Engineer: The target is the mRNA interferase YoeB, with this sequence: MNFNTRGGLKLQIEISNKKLGKKLYDLNALSKDIGFEMAKKLKQRISELDAAENFKEYLDTGLGDPHPLVGNLDKHFGIKINKNYRLIVEPLSEKLDNNSLKKCEKVNLKGVADYHDGKCEWLIP

The starting minibinder is: MSEKARILMALIKKIDKQIDEKEKELKEVKKRKGSGDKPNKEERKVRIEYLAKRVELRAKIKALTIAQKEFLEELEKEEKENQ

All structures and changes in binding described here are predicted rather than measured.

What does R44T, in the binder's second helix, do?

Analyst: It is predicted to impair binding. Arg44 hydrogen-bonds to the backbone of target Asp60, whereas threonine, probably too short, only grazes Asp60 and Thr61. Elsewhere, binder Lys30 and Arg54 gain salt bridges to target Glu53, while Lys62 loses its bridge to target Asp50. The starting design remains the reference.

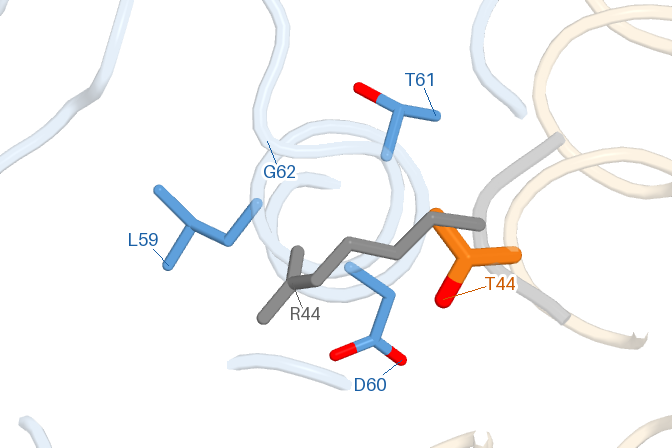
R44T beside target Asp60 and Thr61, with the old side chain gray, the new one orange and target residues blue. Here and below, any dashes link polar atoms that lie close in one sampled model; the discussion ignores those that don't recur across predictions.

Engineer: How about K31F+R54K+V55P?

Analyst: Predicted binding is far weaker, with no reliable placement on the target. In the reference, Arg54 hydrogen-bonds to the backbone of target Ala51, Val55 rests against target Ser47, Glu48 and Ala51, and Lys31 hardly participates. Proline may disrupt the second helix, but these swaps cannot be judged separately.

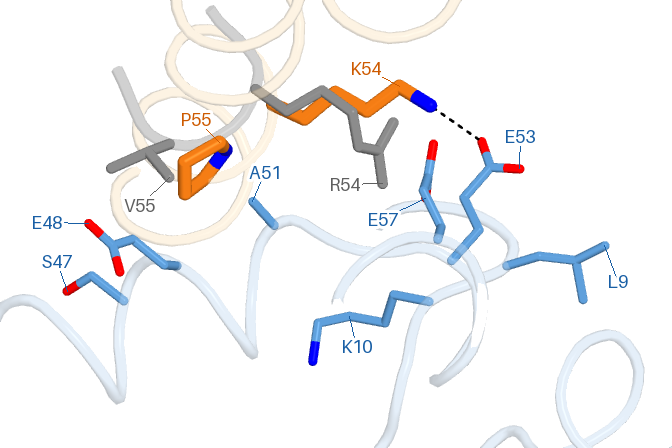
R54K and V55P near target Ser47, Glu48, Ala51 and Glu53.

Engineer: What happens with K31R+R47K+R58V?

Analyst: The modelled interaction gets stronger. Arg58 pairs with target Asp50 but sits near the positive Lys10. Valine gives up that salt bridge and still lies against target Lys10 and Ala51, plausibly relieving repulsion. Lys47 preserves the bridge to target Asp60, Arg31 makes no lasting contact, and binder Glu23 gains a bridge to target Arg6. The credit belongs to the set, and this candidate becomes the reference.

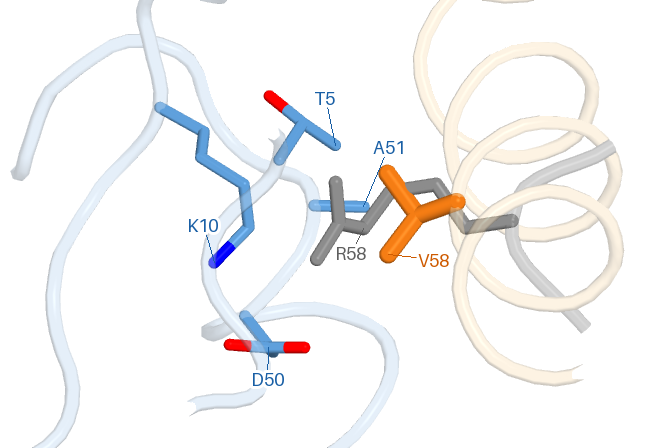
R58V beside target Lys10, Asp50 and Ala51.

Engineer: And L26Y, in the first helix?

Analyst: This candidate is a much poorer predicted binder and has no dependable bound arrangement. Leu26 has no regular contact with the target, so the interface doesn't explain it. The larger ring might disturb the binder's own packing.

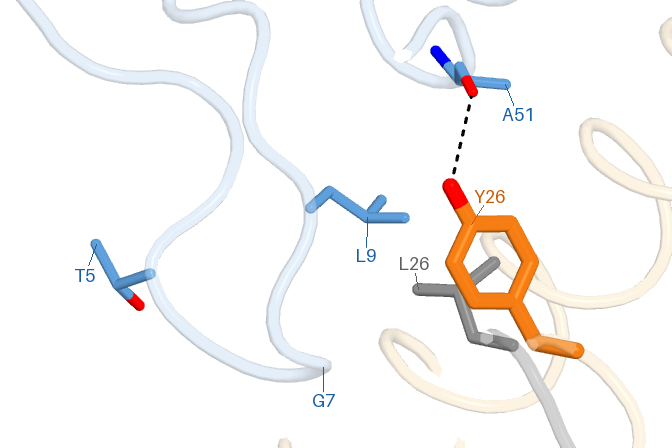
L26Y with target Thr5, Gly7, Leu9 and Ala51.

Engineer: What about K27H+L51V+I66Y?

Analyst: The modelled interaction gets far weaker, and the binder's position becomes uncertain. Of the three original residues, only Leu51 consistently meets the target, nestling among its Glu48, Ala51, Ala52 and Thr61. Valine is shorter and less suited to a helix, so it may fill that space poorly, though the other swaps could contribute.

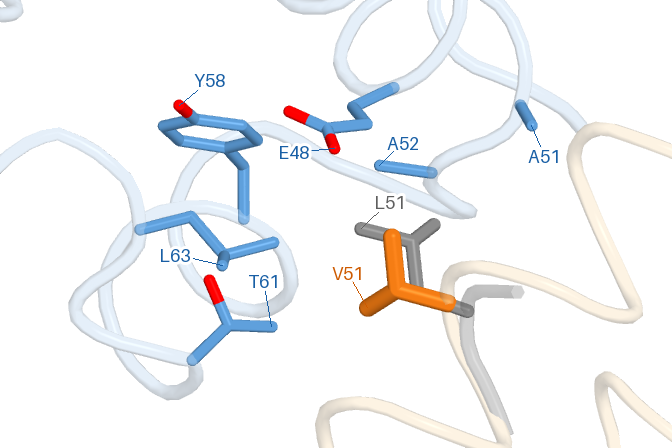
L51V overlaid on the reference pose, among target Glu48, Ala51, Ala52 and Thr61.

Engineer: How does I48R fare in the second helix?

Analyst: Predicted binding is about the same. Like isoleucine, arginine lies against target Thr61 and Leu63, presumably using its hydrocarbon stem, and it adds a hydrogen bond to the Thr61 backbone. Elsewhere, some packing is gained and some lost. The reference keeps Ile48.

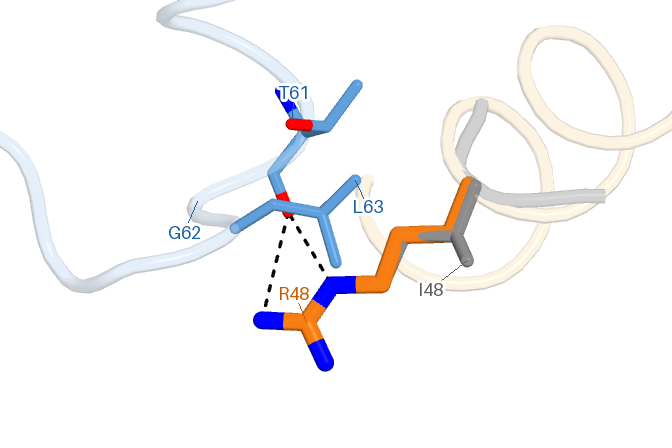
I48R beside target Thr61, Gly62 and Leu63.

Engineer: And D16E, in the first helix?

Analyst: The modelled interaction is essentially unchanged. Neither acid holds a steady contact with the target here, and the charge is conserved. Asp16 stays.

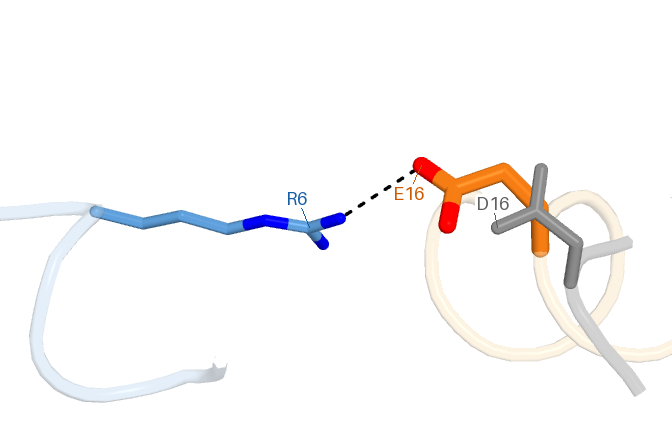
D16E with target Arg6.

Engineer: What comes of L26R+D37S+R54E?

Analyst: Together they are predicted to impair binding severely, leaving no trustworthy pose. In the reference, Arg54 hydrogen-bonds to the backbones of target Leu9 and Ala51. Glutamate cannot donate those bonds and would put negative charge near target Glu53. That is one possible cause, but the candidate also alters Leu26 and the loop residue Asp37, which contacts target Lys56 and Asn98.

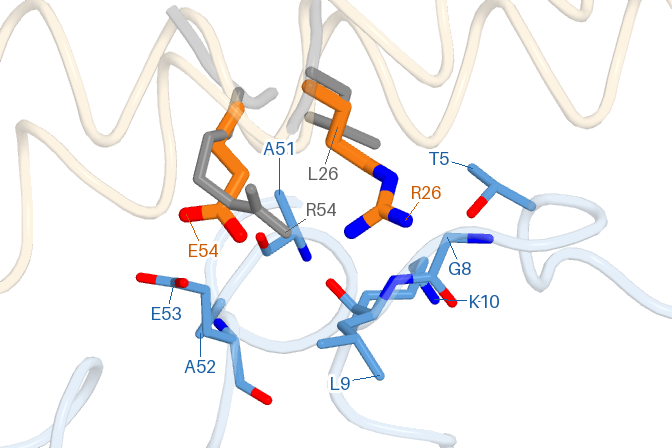
R54E and L26R overlaid on the reference pose, with target Leu9, Ala51 and Glu53.

Engineer: What does L51N do alone?

Analyst: It makes a far poorer predicted binder, without a convincing docked position. Asparagine puts a shorter, polar group where leucine fits among target Glu48, Ala51, Ala52 and Thr61. This suggests that the site depends on a well-fitting hydrophobic side chain.

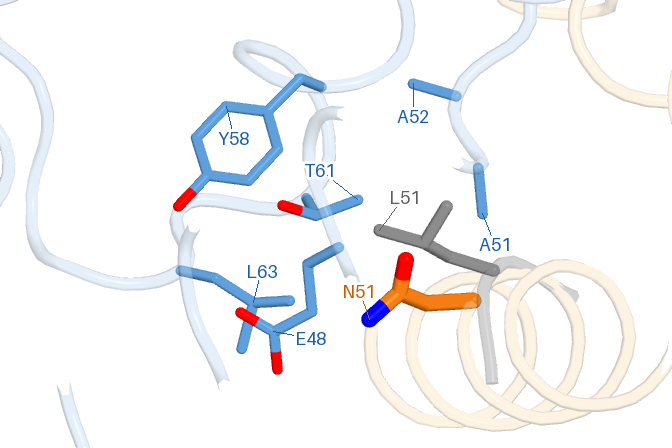
L51N overlaid on the reference pose, among target Glu48, Ala51, Ala52 and Thr61.

Engineer: And K30I+I48K+L51Y?

Analyst: Predicted binding is much weaker. Tyr51 fits against the target and hydrogen-bonds to its Glu48 and Ala52 backbones, but the binder shifts. Lys48 loses isoleucine's hold on target Thr61 and Leu63, Ile30 only brushes target Glu53, and the binder's loop lets go of target Lys56, Asp60 and Asn98. Tyrosine may be too bulky, although its effect isn't isolated.

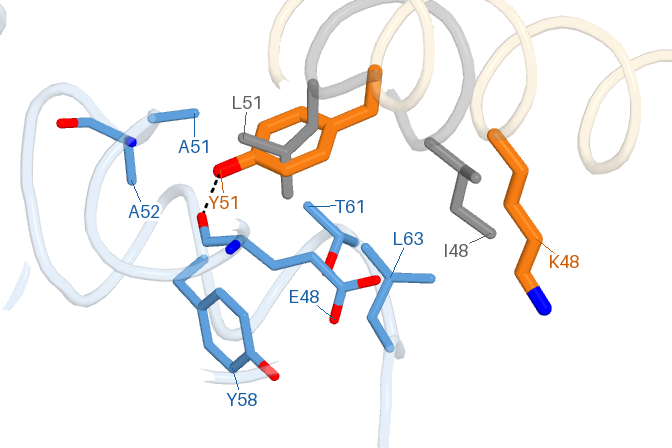
L51Y and I48K near target Glu48, Ala52, Thr61 and Leu63.

Engineer: How does R54H compare with the reference?

Analyst: The modelled interaction gets much weaker, and no clear binding mode emerges. Histidine probably lacks the reach to link the backbones of target Leu9 and Ala51 as arginine does, and it would be mostly uncharged beside target Glu53.

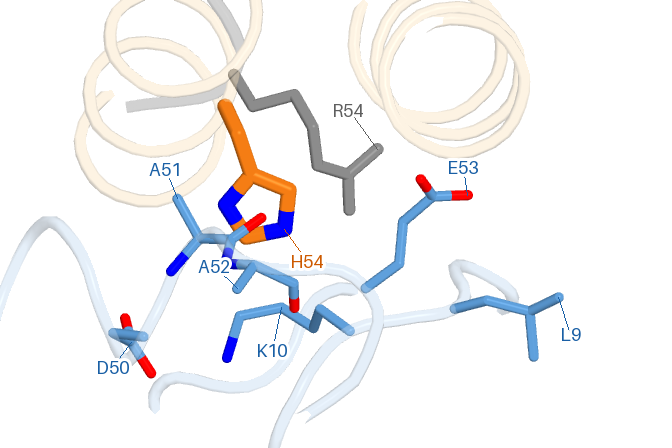
R54H overlaid on the reference pose, near target Leu9, Ala51 and Glu53.

Engineer: And R54V?

Analyst: It too is predicted to impair binding greatly. Valine touches target Ala51, but its side chain cannot form hydrogen bonds. The binder moves, gaining salt bridges from Lys33 to target Glu53 and Glu57 while losing the one from Lys47 to target Asp60. Arg54 appears to help fix the binder's position.

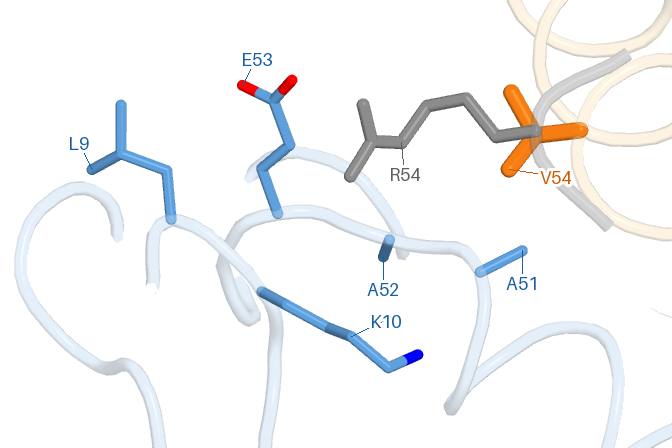
R54V near target Leu9, Ala51 and Glu53.

Engineer: What about R44H?

Analyst: This is a far poorer predicted binder, with no settled placement. In the current reference Arg44 only skims target Asp60, Thr61 and Gly62, so the contacts don't account for so large an effect. Since threonine also does worse here, arginine's length or charge may matter near Asp60.

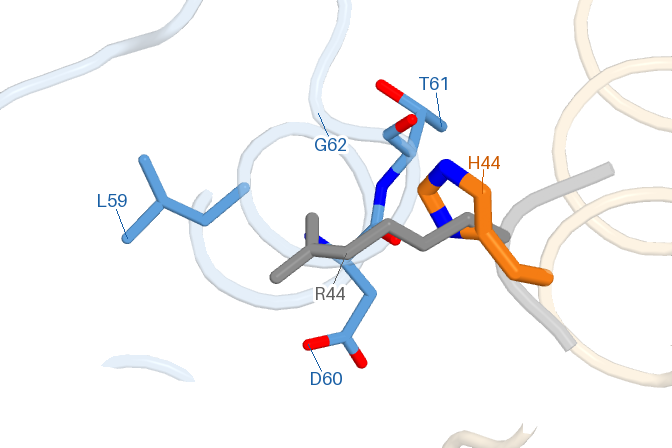
R44H beside target Asp60, Thr61 and Gly62.

Engineer: What does K27R do in the first helix?

Analyst: Predicted binding stays roughly level. Arginine reaches target Leu9, whereas lysine has no stable partner, but the added touch brings no clear benefit. The swap isn't kept.

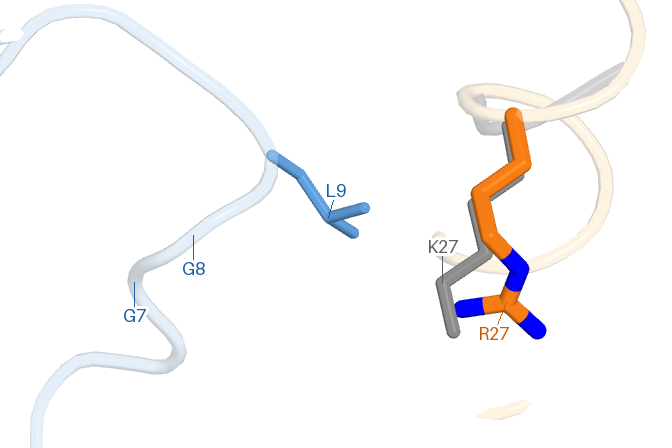
K27R near target Gly7, Gly8 and Leu9.

Engineer: And K30H+R32K+K62E?

Analyst: The candidate is about as good a predicted binder as the reference. Glu62 loses lysine's salt bridge to target Asp50. His30 gains a hydrogen bond to target Glu53 while binder Tyr50 loses its own, and position 32 remains uninvolved. Gains and losses may cancel, or these contacts may count for little. The reference stands.

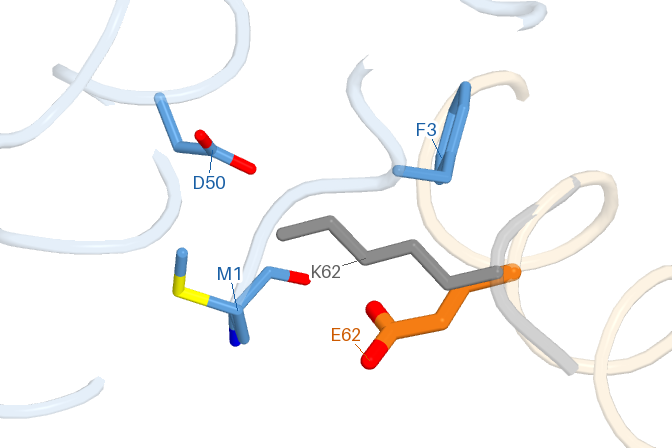
K62E with target Met1, Phe3 and Asp50.

Engineer: What happens with I61E, in the second helix?

Analyst: It is predicted to improve binding. Ile61 has no lasting target contact, but glutamate lies against target Phe3 and Asn4 and hydrogen-bonds to both the backbone and side chain of Thr5. Its carboxylate seems well suited to the donors on this N-terminal loop. Binder Ile12 and Asp16 also settle against target Thr5 and Arg6, respectively. In exchange, Asp37 and Arg54 lose their hydrogen bonds to target Lys56 and Leu9, and Arg54 now lies near the target's positive Arg6. This candidate becomes the reference.

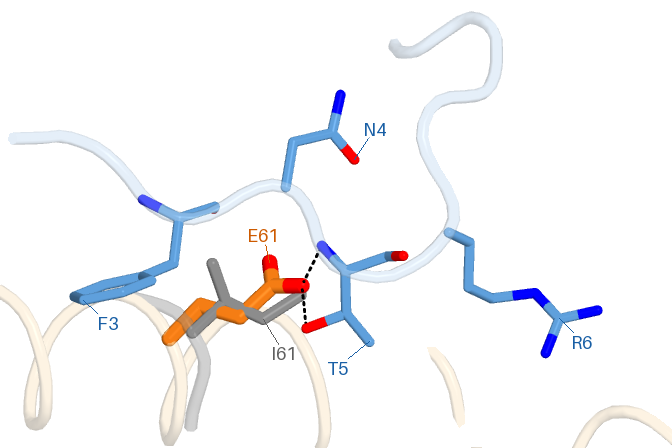
I61E beside target Phe3, Asn4, Thr5 and Arg6.

Engineer: Which design comes out best overall?

Analyst: The one carrying K31R+R47K+R58V+I61E. It is a far better predicted binder than the start, and its interface is modelled with confidence. Its sequence is: MSEKARILMALIKKIDKQIDEKEKELKEVKRRKGSGDKPNKEERKVKIEYLAKRVELVAKEKALTIAQKEFLEELEKEEKENQ

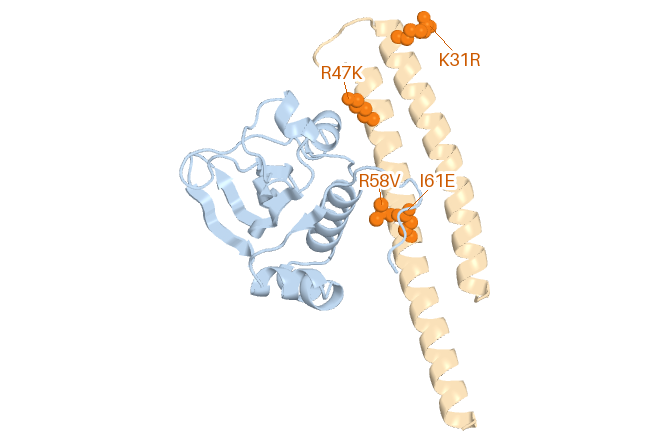
The final complex, with the target pale blue, the binder pale orange and side chains that differ from the start as orange spheres.

Engineer: So what does this target want from a binder?

Analyst: The predictions favor a helix laid across target Ala51, with hydrophobic Leu51 filling the neighboring space and long, positive Arg54 bonding to the target backbone. Val55 sits alongside them, and either isoleucine or arginine at binder position 48 can cover target Thr61 and Leu63. Near target Asp60, they favor positive side chains, Arg44 and Lys47. Beside target Lys10, the small, neutral Val58 appears suitable, though that evidence comes from a combined swap.

At the target's N-terminal loop, the predictions favor acids. Binder Glu61 bonds to target Thr5, and in the best design Asp16, Asp20 and Glu23 pair with target Arg6.

They argue against shorter side chains at binder positions 44 and 54, a small polar one at 51 and tyrosine at 26. Valine or tyrosine at 51 and proline at 55 are suspect too, though seen only in combinations. Added contacts alone, as with arginine at 27 or 48, need not make predicted binding stronger.